# Designing a nanobody against a RelE/ParE family toxin

The target is a type II toxin-antitoxin system RelE/ParE family toxin from Pseudomonadota.

Target sequence: MDLPKTLQSRYISLTLRMKTDGANLGEPHTQPLGGGLFELRLKGAEGIARVFYCTLVGRRIVMLHSFIKKSQKTPPKERRIAETRMKEVKNEH

Starting nanobody, numbered sequentially rather than by an antibody scheme: EVQLVESGGGLVQPGGSLRLSCAASGRTFSRSDMAWFRQAPGQEREFVAGISSNGIIVLYADSVRGRFTNSRDNSKNTLYLQMNSLRAEDTAVYYCAATPPLVIFPFDDPSVYDYWGQGTLVTVSS

Structure prediction before any mutation:
Amino acid sequence: MDLPKTLQSRYISLTLRMKTDGANLGEPHTQPLGGGLFELRLKGAEGIARVFYCTLVGRRIVMLHSFIKKSQKTPPKERRIAETRMKEVKNEH
Amino acid sequence: EVQLVESGGGLVQPGGSLRLSCAASGRTFSRSDMAWFRQAPGQEREFVAGISSNGIIVLYADSVRGRFTNSRDNSKNTLYLQMNSLRAEDTAVYYCAATPPLVIFPFDDPSVYDYWGQGTLVTVSS
């Protein structure tokens, strides 16, 4: 998905911090969801986007799924997509 | 080792279009974040567009947003940059770049990319 301009700036800034400080920056930016799944929250003028990711050995972070939040709850469909992709990535290595 | 080869550059009039391709070797393409950078004579290398390894996140420099489209086809190990509404200031050598597999980096920092193509020249002149 093409990130809106302000959310893109947040994504670049937060991924820089993740490279420097590690995958789990903590609230309000990142949150573990269980089973090795994490979410990154982008908040800006255009609204809120969530990016699901997981970690692999060697400080590797894999972005699994993203969507623009239209409600307070993450739709189960979006989380299921991310969980499926996490299995695929971890089975590959 | 990953090898990247750009193609599609050329001479075009202002307002015209070009499509750049970046062919990558090996399976590591599908596991790497990728970006386009460009460099005009006497200037520093400038971020143009980025795309995550699975294509989920796509980013653009402000100067090209709305005119350029960054995409990838992992089945063909190829990155594309569709450039529309070209302007004289878009004249530059365009490079594709890739991160090491399965590593997150800030897309706009050229120092985080380990693999670079040789570049393809785009000239926009009236």

All structures and outcomes here are computational predictions, and none has been tested by experiment.

## CDR2, CDR3 and the target's N-terminal region

Within the binder, I57W + L59I + F105W decreases predicted affinity relative to the starting design, our initial reference. In the reference, CDR2's Ile57 rests against target Leu3 and Tyr11, Leu59 against target Gln8 and Ile12, and CDR3's Phe105 against target Lys19. The mutant cannot be placed reliably, so crowding by the tryptophans is only a guess.

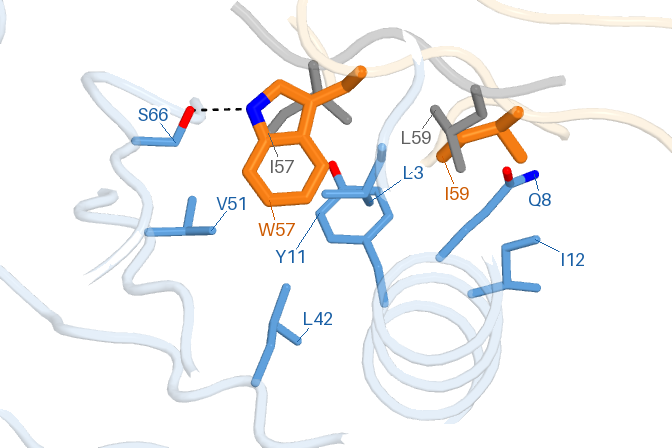
I57W and L59I near target Leu3, Gln8, Tyr11 and Ile12, with old side chains gray, new ones orange and target residues blue. The close-ups each come from a single predicted structure, whose polar contacts are dashed; only those that persist from model to model count as bonds in the text.

For this binder, V58K + I104Y is predicted to be binding-neutral, so the reference stays. Binder Val58 forms backbone hydrogen bonds with target Met1 and Leu3, and lysine keeps only the one to Met1. Binder Ile104 lies against target Thr15, Ile61 and Met63, whereas tyrosine meets target Lys19. The binder's Phe105 takes over the vacated patch, which may offset contacts lost elsewhere.

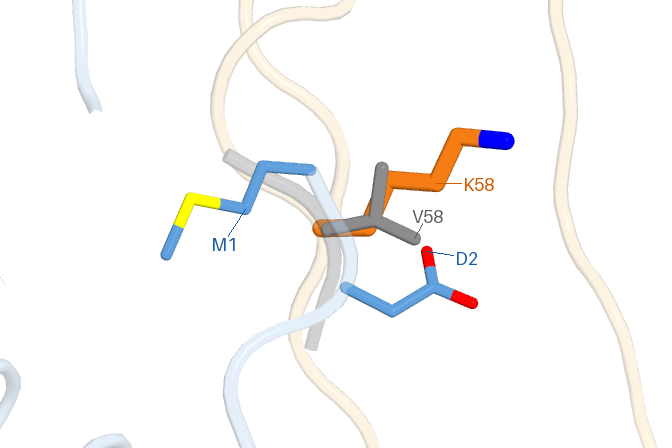
V58K beside target Met1 and Asp2.

With I56L + P101Y in place, the binder is predicted to underperform the reference by a wide margin. Binder Ile56 normally bonds to target Met1, backbone to backbone, and leans on the strand from Leu64 to Ser66, while binder Pro101 only grazes target Arg60. Removing a proline can loosen a loop, but the mutant's pose is too uncertain to blame either substitution.

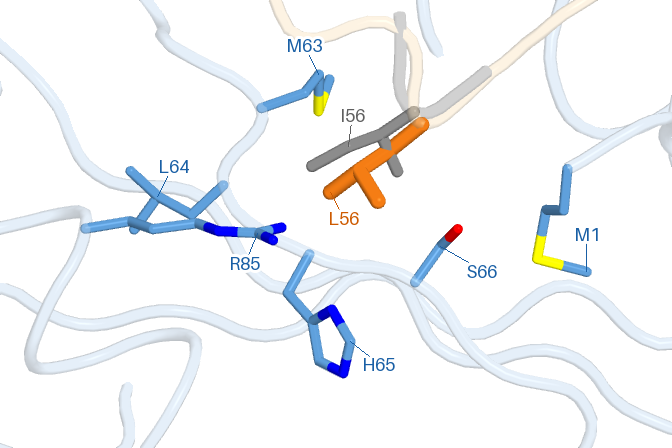
I56L, laid onto the earlier design's pose, near target Met1, Leu64, His65 and Ser66.

The V58F + D108N change lowers the binder's computed affinity. It puts a bulky ring where binder Val58 meets the target's N-terminus and removes the charge from binder Asp108, beside target Ile12. No dependable pose emerges to show which matters.

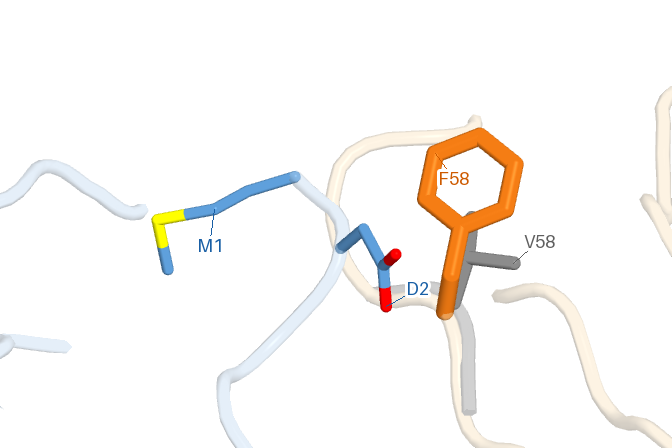
V58F beside target Met1 and Asp2.

## CDR3 along the target's N-terminal helix

For this binder, F105Q + D108M is modelled as binding-neutral and is not kept. The binder's Phe105 contact with target Lys19 gives way to a glutamine that merely brushes target Thr15, while Met108 touches target Ile12 as the aspartate did. Neither original side chain seems essential, although opposite effects could be cancelling.

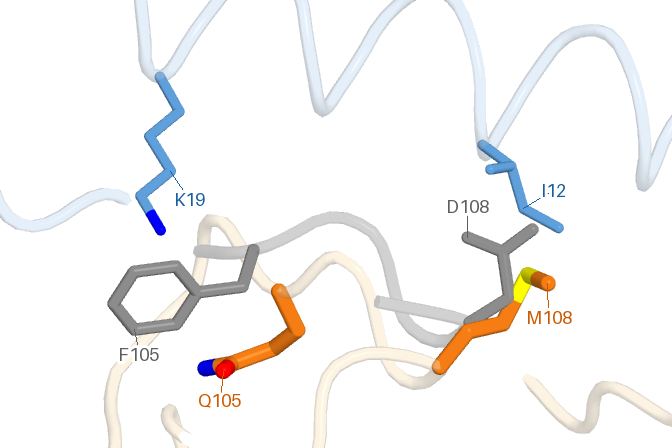
F105Q and D108M near target Ile12 and Lys19.

With F107I + V112Y in place, the binder appears to match the reference in predicted binding, and the reference stands. Binder Phe107 touches target Tyr11, but the smaller isoleucine finds no lasting partner. Meanwhile, binder Tyr112 settles against target Lys19, which valine hardly reached. A ring can lie along a lysine's hydrocarbon stem, so one contact may replace the other.

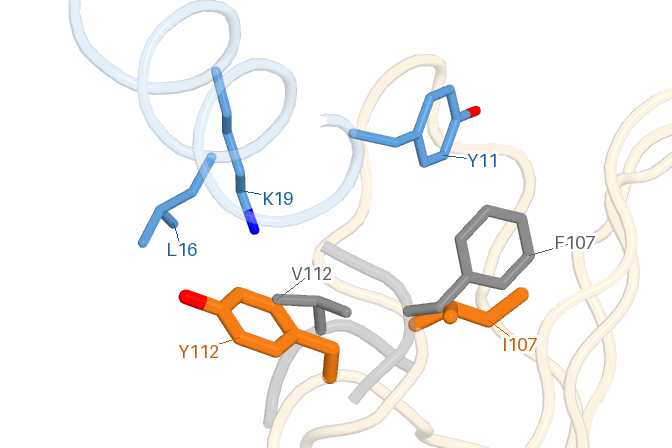
F107I and V112Y near target Tyr11, Leu16 and Lys19.

## CDR2 at the target's strand and C-terminal helix

Within the binder, S53W + I57L + I104Y increases predicted affinity, and this mutant becomes the reference. Binder Ser53 had no stable contact. Tryptophan reaches target Val62 on the strand and Val89 on the C-terminal helix, and hydrogen-bonds to the backbone of target Met63. Binder Leu57 preserves the contacts with target Leu3 and Tyr11, while Tyr104 retains only target Thr15. Binder Asn54 now bonds to the backbone of target Leu64. Tryptophan's broad, nonpolar ring is the likeliest source of the gain, though it is never tested alone.

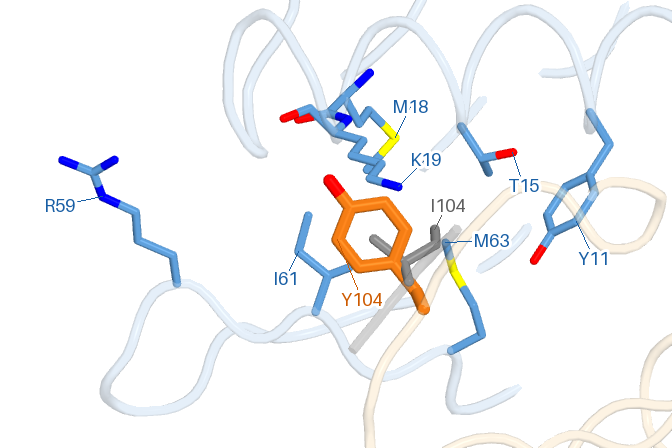
I104Y near target Thr15, Lys19, Ile61 and Met63.

For this binder, N54Y + I56S is predicted to help binding greatly, and both substitutions carry forward. In place of the asparagine's backbone bond, binder Tyr54 spreads across target Met63, Leu64, His65, Ser66 and Arg85, and hydrogen-bonds to Ser66. Binder Ser56 gives up isoleucine's hold on that strand but keeps the backbone bond to target Met1. The binder's Trp53 trades target Val62 for Leu64 and Arg85, and its Arg31 gains a salt bridge to target Glu88. The substitutions may cooperate, with the small serine freeing room for the ring.

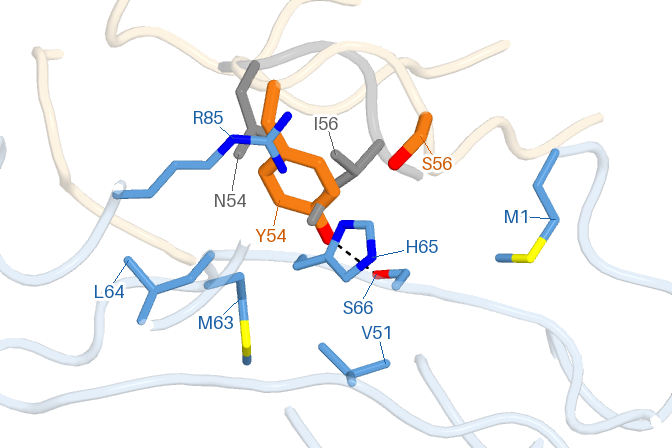
N54Y and I56S near target Met1, Met63, Leu64, His65, Ser66 and Arg85.

## The end of CDR2 and the adjoining framework

With V58K + L59D in place, the binder is expected to fall far short of the reference. Binder Lys58 only skims the target's N-terminus, without valine's backbone bonds, and Asp59 keeps target Gln8 but loses Ile12. The binder's framework residues Tyr60 and Arg65 also lose their hydrogen bonds to target Gln8, and Arg65 its bond to target Leu3. Because V58K was tolerated in an earlier pairing, suspicion falls on the aspartate, whose charge is costly to bury beside nonpolar residues.

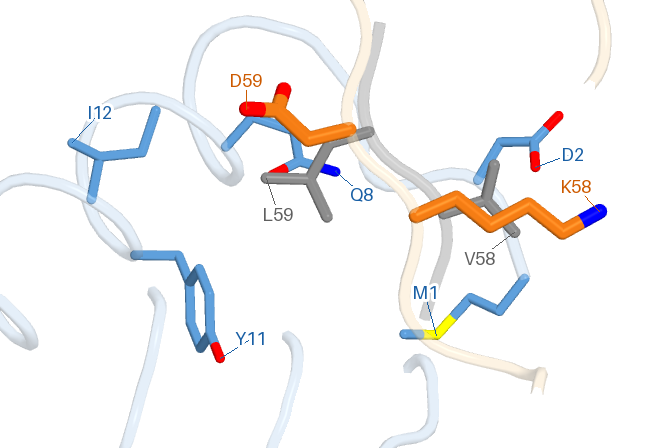
V58K and L59D near target Met1, Asp2, Gln8 and Ile12.

The L59N + F107I change reduces the binder's modelled affinity. Binder Asn59 also keeps target Gln8 and loses Ile12, while Ile107 again gives up target Tyr11. F107I was tolerated alongside V112Y, but here nothing replaces its lost contact. Even an uncharged polar group may be a poor substitute for the binder's Leu59.

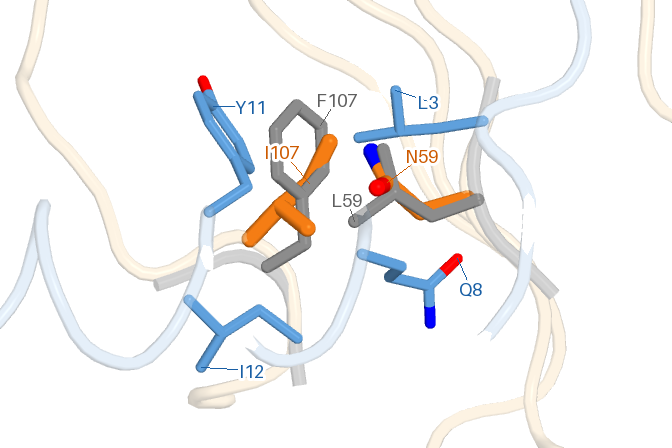
L59N and F107I near target Leu3, Gln8, Tyr11 and Ile12.

## Both loops across the target's strand and helices

For this binder, Y54M + L102W is predicted to hinder binding severely. Of the tyrosine's partners, binder Met54 keeps only target Arg85. Binder Trp102 retains leucine's contacts with target Val62 and Val89, but exchanges target His93 and a backbone bond to Arg60 for Leu56 and Glu92. The binder's Arg31 salt bridge to target Glu88 also disappears. A flexible methionine probably cannot cover the strand as a flat ring does, though the bulky tryptophan may share the blame.

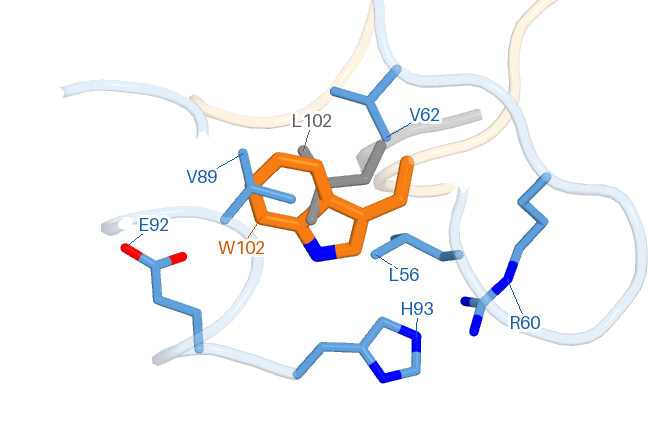
L102W near target Leu56, Arg60, Val62, Val89, Glu92 and His93.

With F105Y + P106N in place, the binder appears to equal the reference in computed binding and is set aside. Binder Tyr105 loses phenylalanine's contact with target Lys19, and Asn106 only brushes the helix where proline rested on target Leu16. Binder Asp108 also leaves target Ile12. That these losses cost so little suggests this stretch of CDR3 is forgiving.

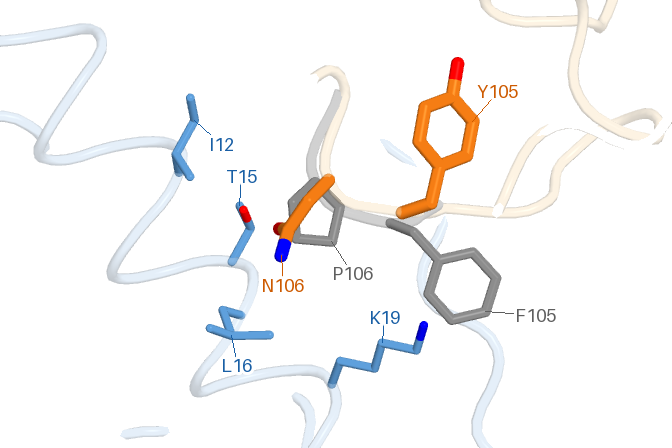
F105Y and P106N near target Ile12, Thr15, Leu16 and Lys19.

Within the binder, Y54N + L59T sharply decreases predicted affinity. The restored binder Asn54 bonds to the backbone of target Leu64 but lacks the ring's broad coverage, and Thr59 loses target Ile12. The binder's Trp53 leaves target Leu64 and Arg85, and its Arg31 leaves Glu88. These very contacts arrived with Tyr54, suggesting that the ring also helps position its neighbors.

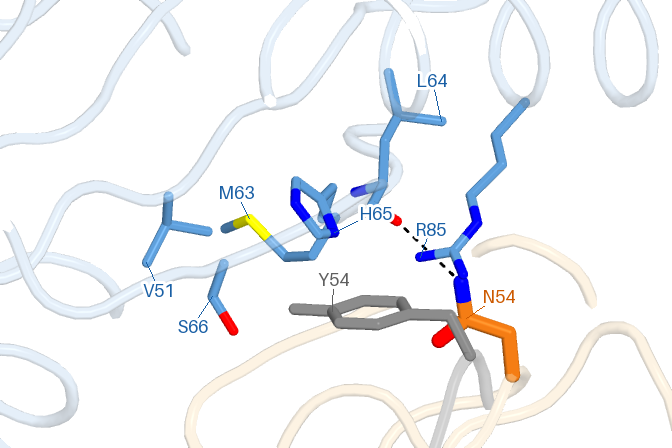
Y54N near target Met63, Leu64, His65, Ser66 and Arg85.

For this binder, Y54Q + L59T + L102V is expected to hinder binding heavily. It shrinks the binder side chains facing the target's strand, N-terminal helix and C-terminal helix all at once. Lost nonpolar surface is a plausible cause, but the model finds no trustworthy pose to confirm it.

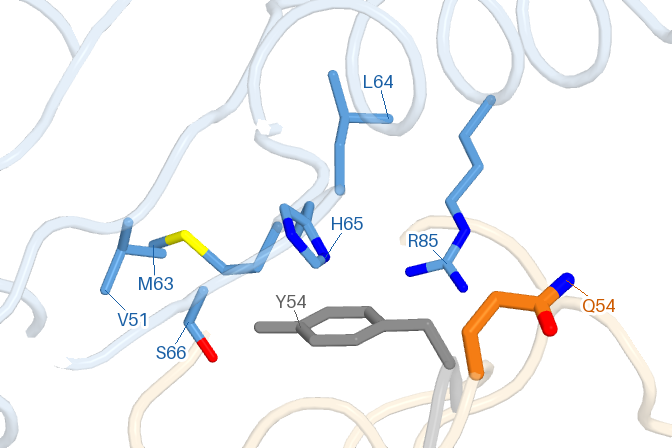
Y54Q near target Met63, Leu64, His65, Ser66 and Arg85.

With Y54I + S56T in place, the binder is predicted to trail the reference badly. Binder Ile54 still touches target Leu64, His65 and Arg85, but loses Met63 and Ser66, including the hydrogen bond. Binder Thr56 keeps serine's backbone bond to target Met1, which points toward position 54 as the cause. Hydrophobicity alone seems insufficient there, without tyrosine's reach and polar tip.

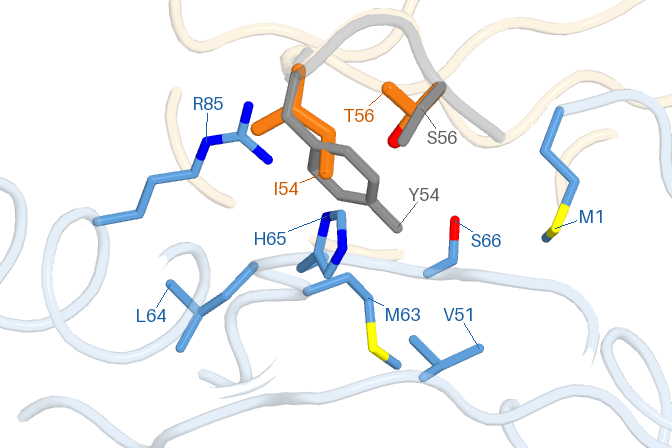
Y54I and S56T near target Met1, Met63, Leu64, His65, Ser66 and Arg85.

Within the binder, V58K + P106L raises predicted affinity, and the mutant becomes the reference. This time binder Lys58 keeps both backbone bonds, to target Met1 and Leu3, and lies against target Asp2, whose negative charge may suit it. Binder Leu106 exchanges proline's contact with target Leu16 for a backbone hydrogen bond to target Tyr11, perhaps because leucine frees the loop and supplies the amide hydrogen that proline lacks. The binder's Phe105 gains target Thr15 and Met63 as Tyr104 leaves Thr15, and its Leu59 shifts from target Ile12 to Leu3. The mixed history of V58K makes P106L a tempting explanation, but neither is isolated.

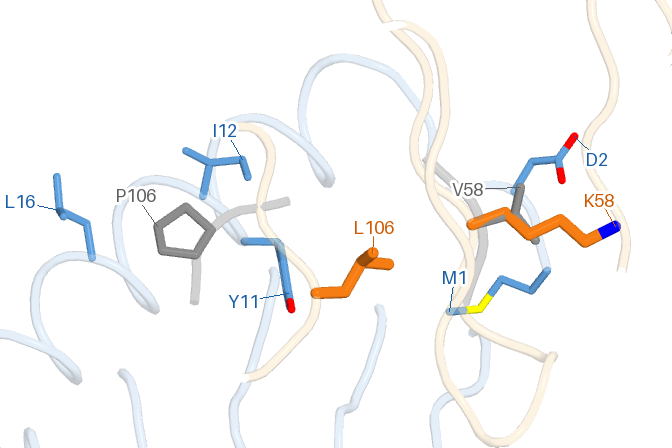
V58K and P106L near target Met1, Asp2, Tyr11, Ile12 and Leu16.

## The complete interface

The best design overall carries S53W + N54Y + I56S + I57L + V58K + I104Y + P106L. It has a confidently modelled interface and is predicted to bind far better than the starting nanobody.

Final sequence: EVQLVESGGGLVQPGGSLRLSCAASGRTFSRSDMAWFRQAPGQEREFVAGISWYGSLKLYADSVRGRFTNSRDNSKNTLYLQMNSLRAEDTAVYYCAATPPLVYFLFDDPSVYDYWGQGTLVTVSS

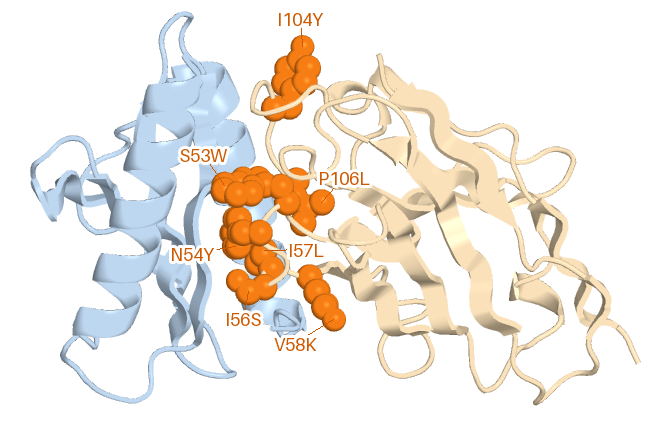
The whole final complex, with the target pale blue, the binder pale orange and side chains that differ from the start as orange spheres.

The predictions favor an interface centered on CDR2. Binder Trp53 and Tyr54 supply large rings between the target's Met63–Ser66 strand and its C-terminal helix, with a small serine at binder position 56. Binder positions 56 and 58 hold the target's N-terminus through their backbones, and leucines at 57 and 59 cover target Leu3 and Tyr11.

Around this core, the favored design keeps salt bridges from binder Arg31 to target Glu88 and Glu92, and from binder Asp62 to target Lys5. Framework Tyr60 and Arg65 hydrogen-bond to target Gln8. CDR3 is more tolerant from positions 104 to 108, but the best model has binder Leu102 on target Val62 and Val89, Phe105 on target Thr15, Ile61 and Met63, and the Leu106 backbone bonded to target Tyr11.

The predictions disfavor nonaromatic replacements for binder Tyr54, polar or charged replacements for binder Leu59, and changes that disturb the backbone pairing with the target's N-terminus. Each of these lessons is an inference from substitutions made in combination.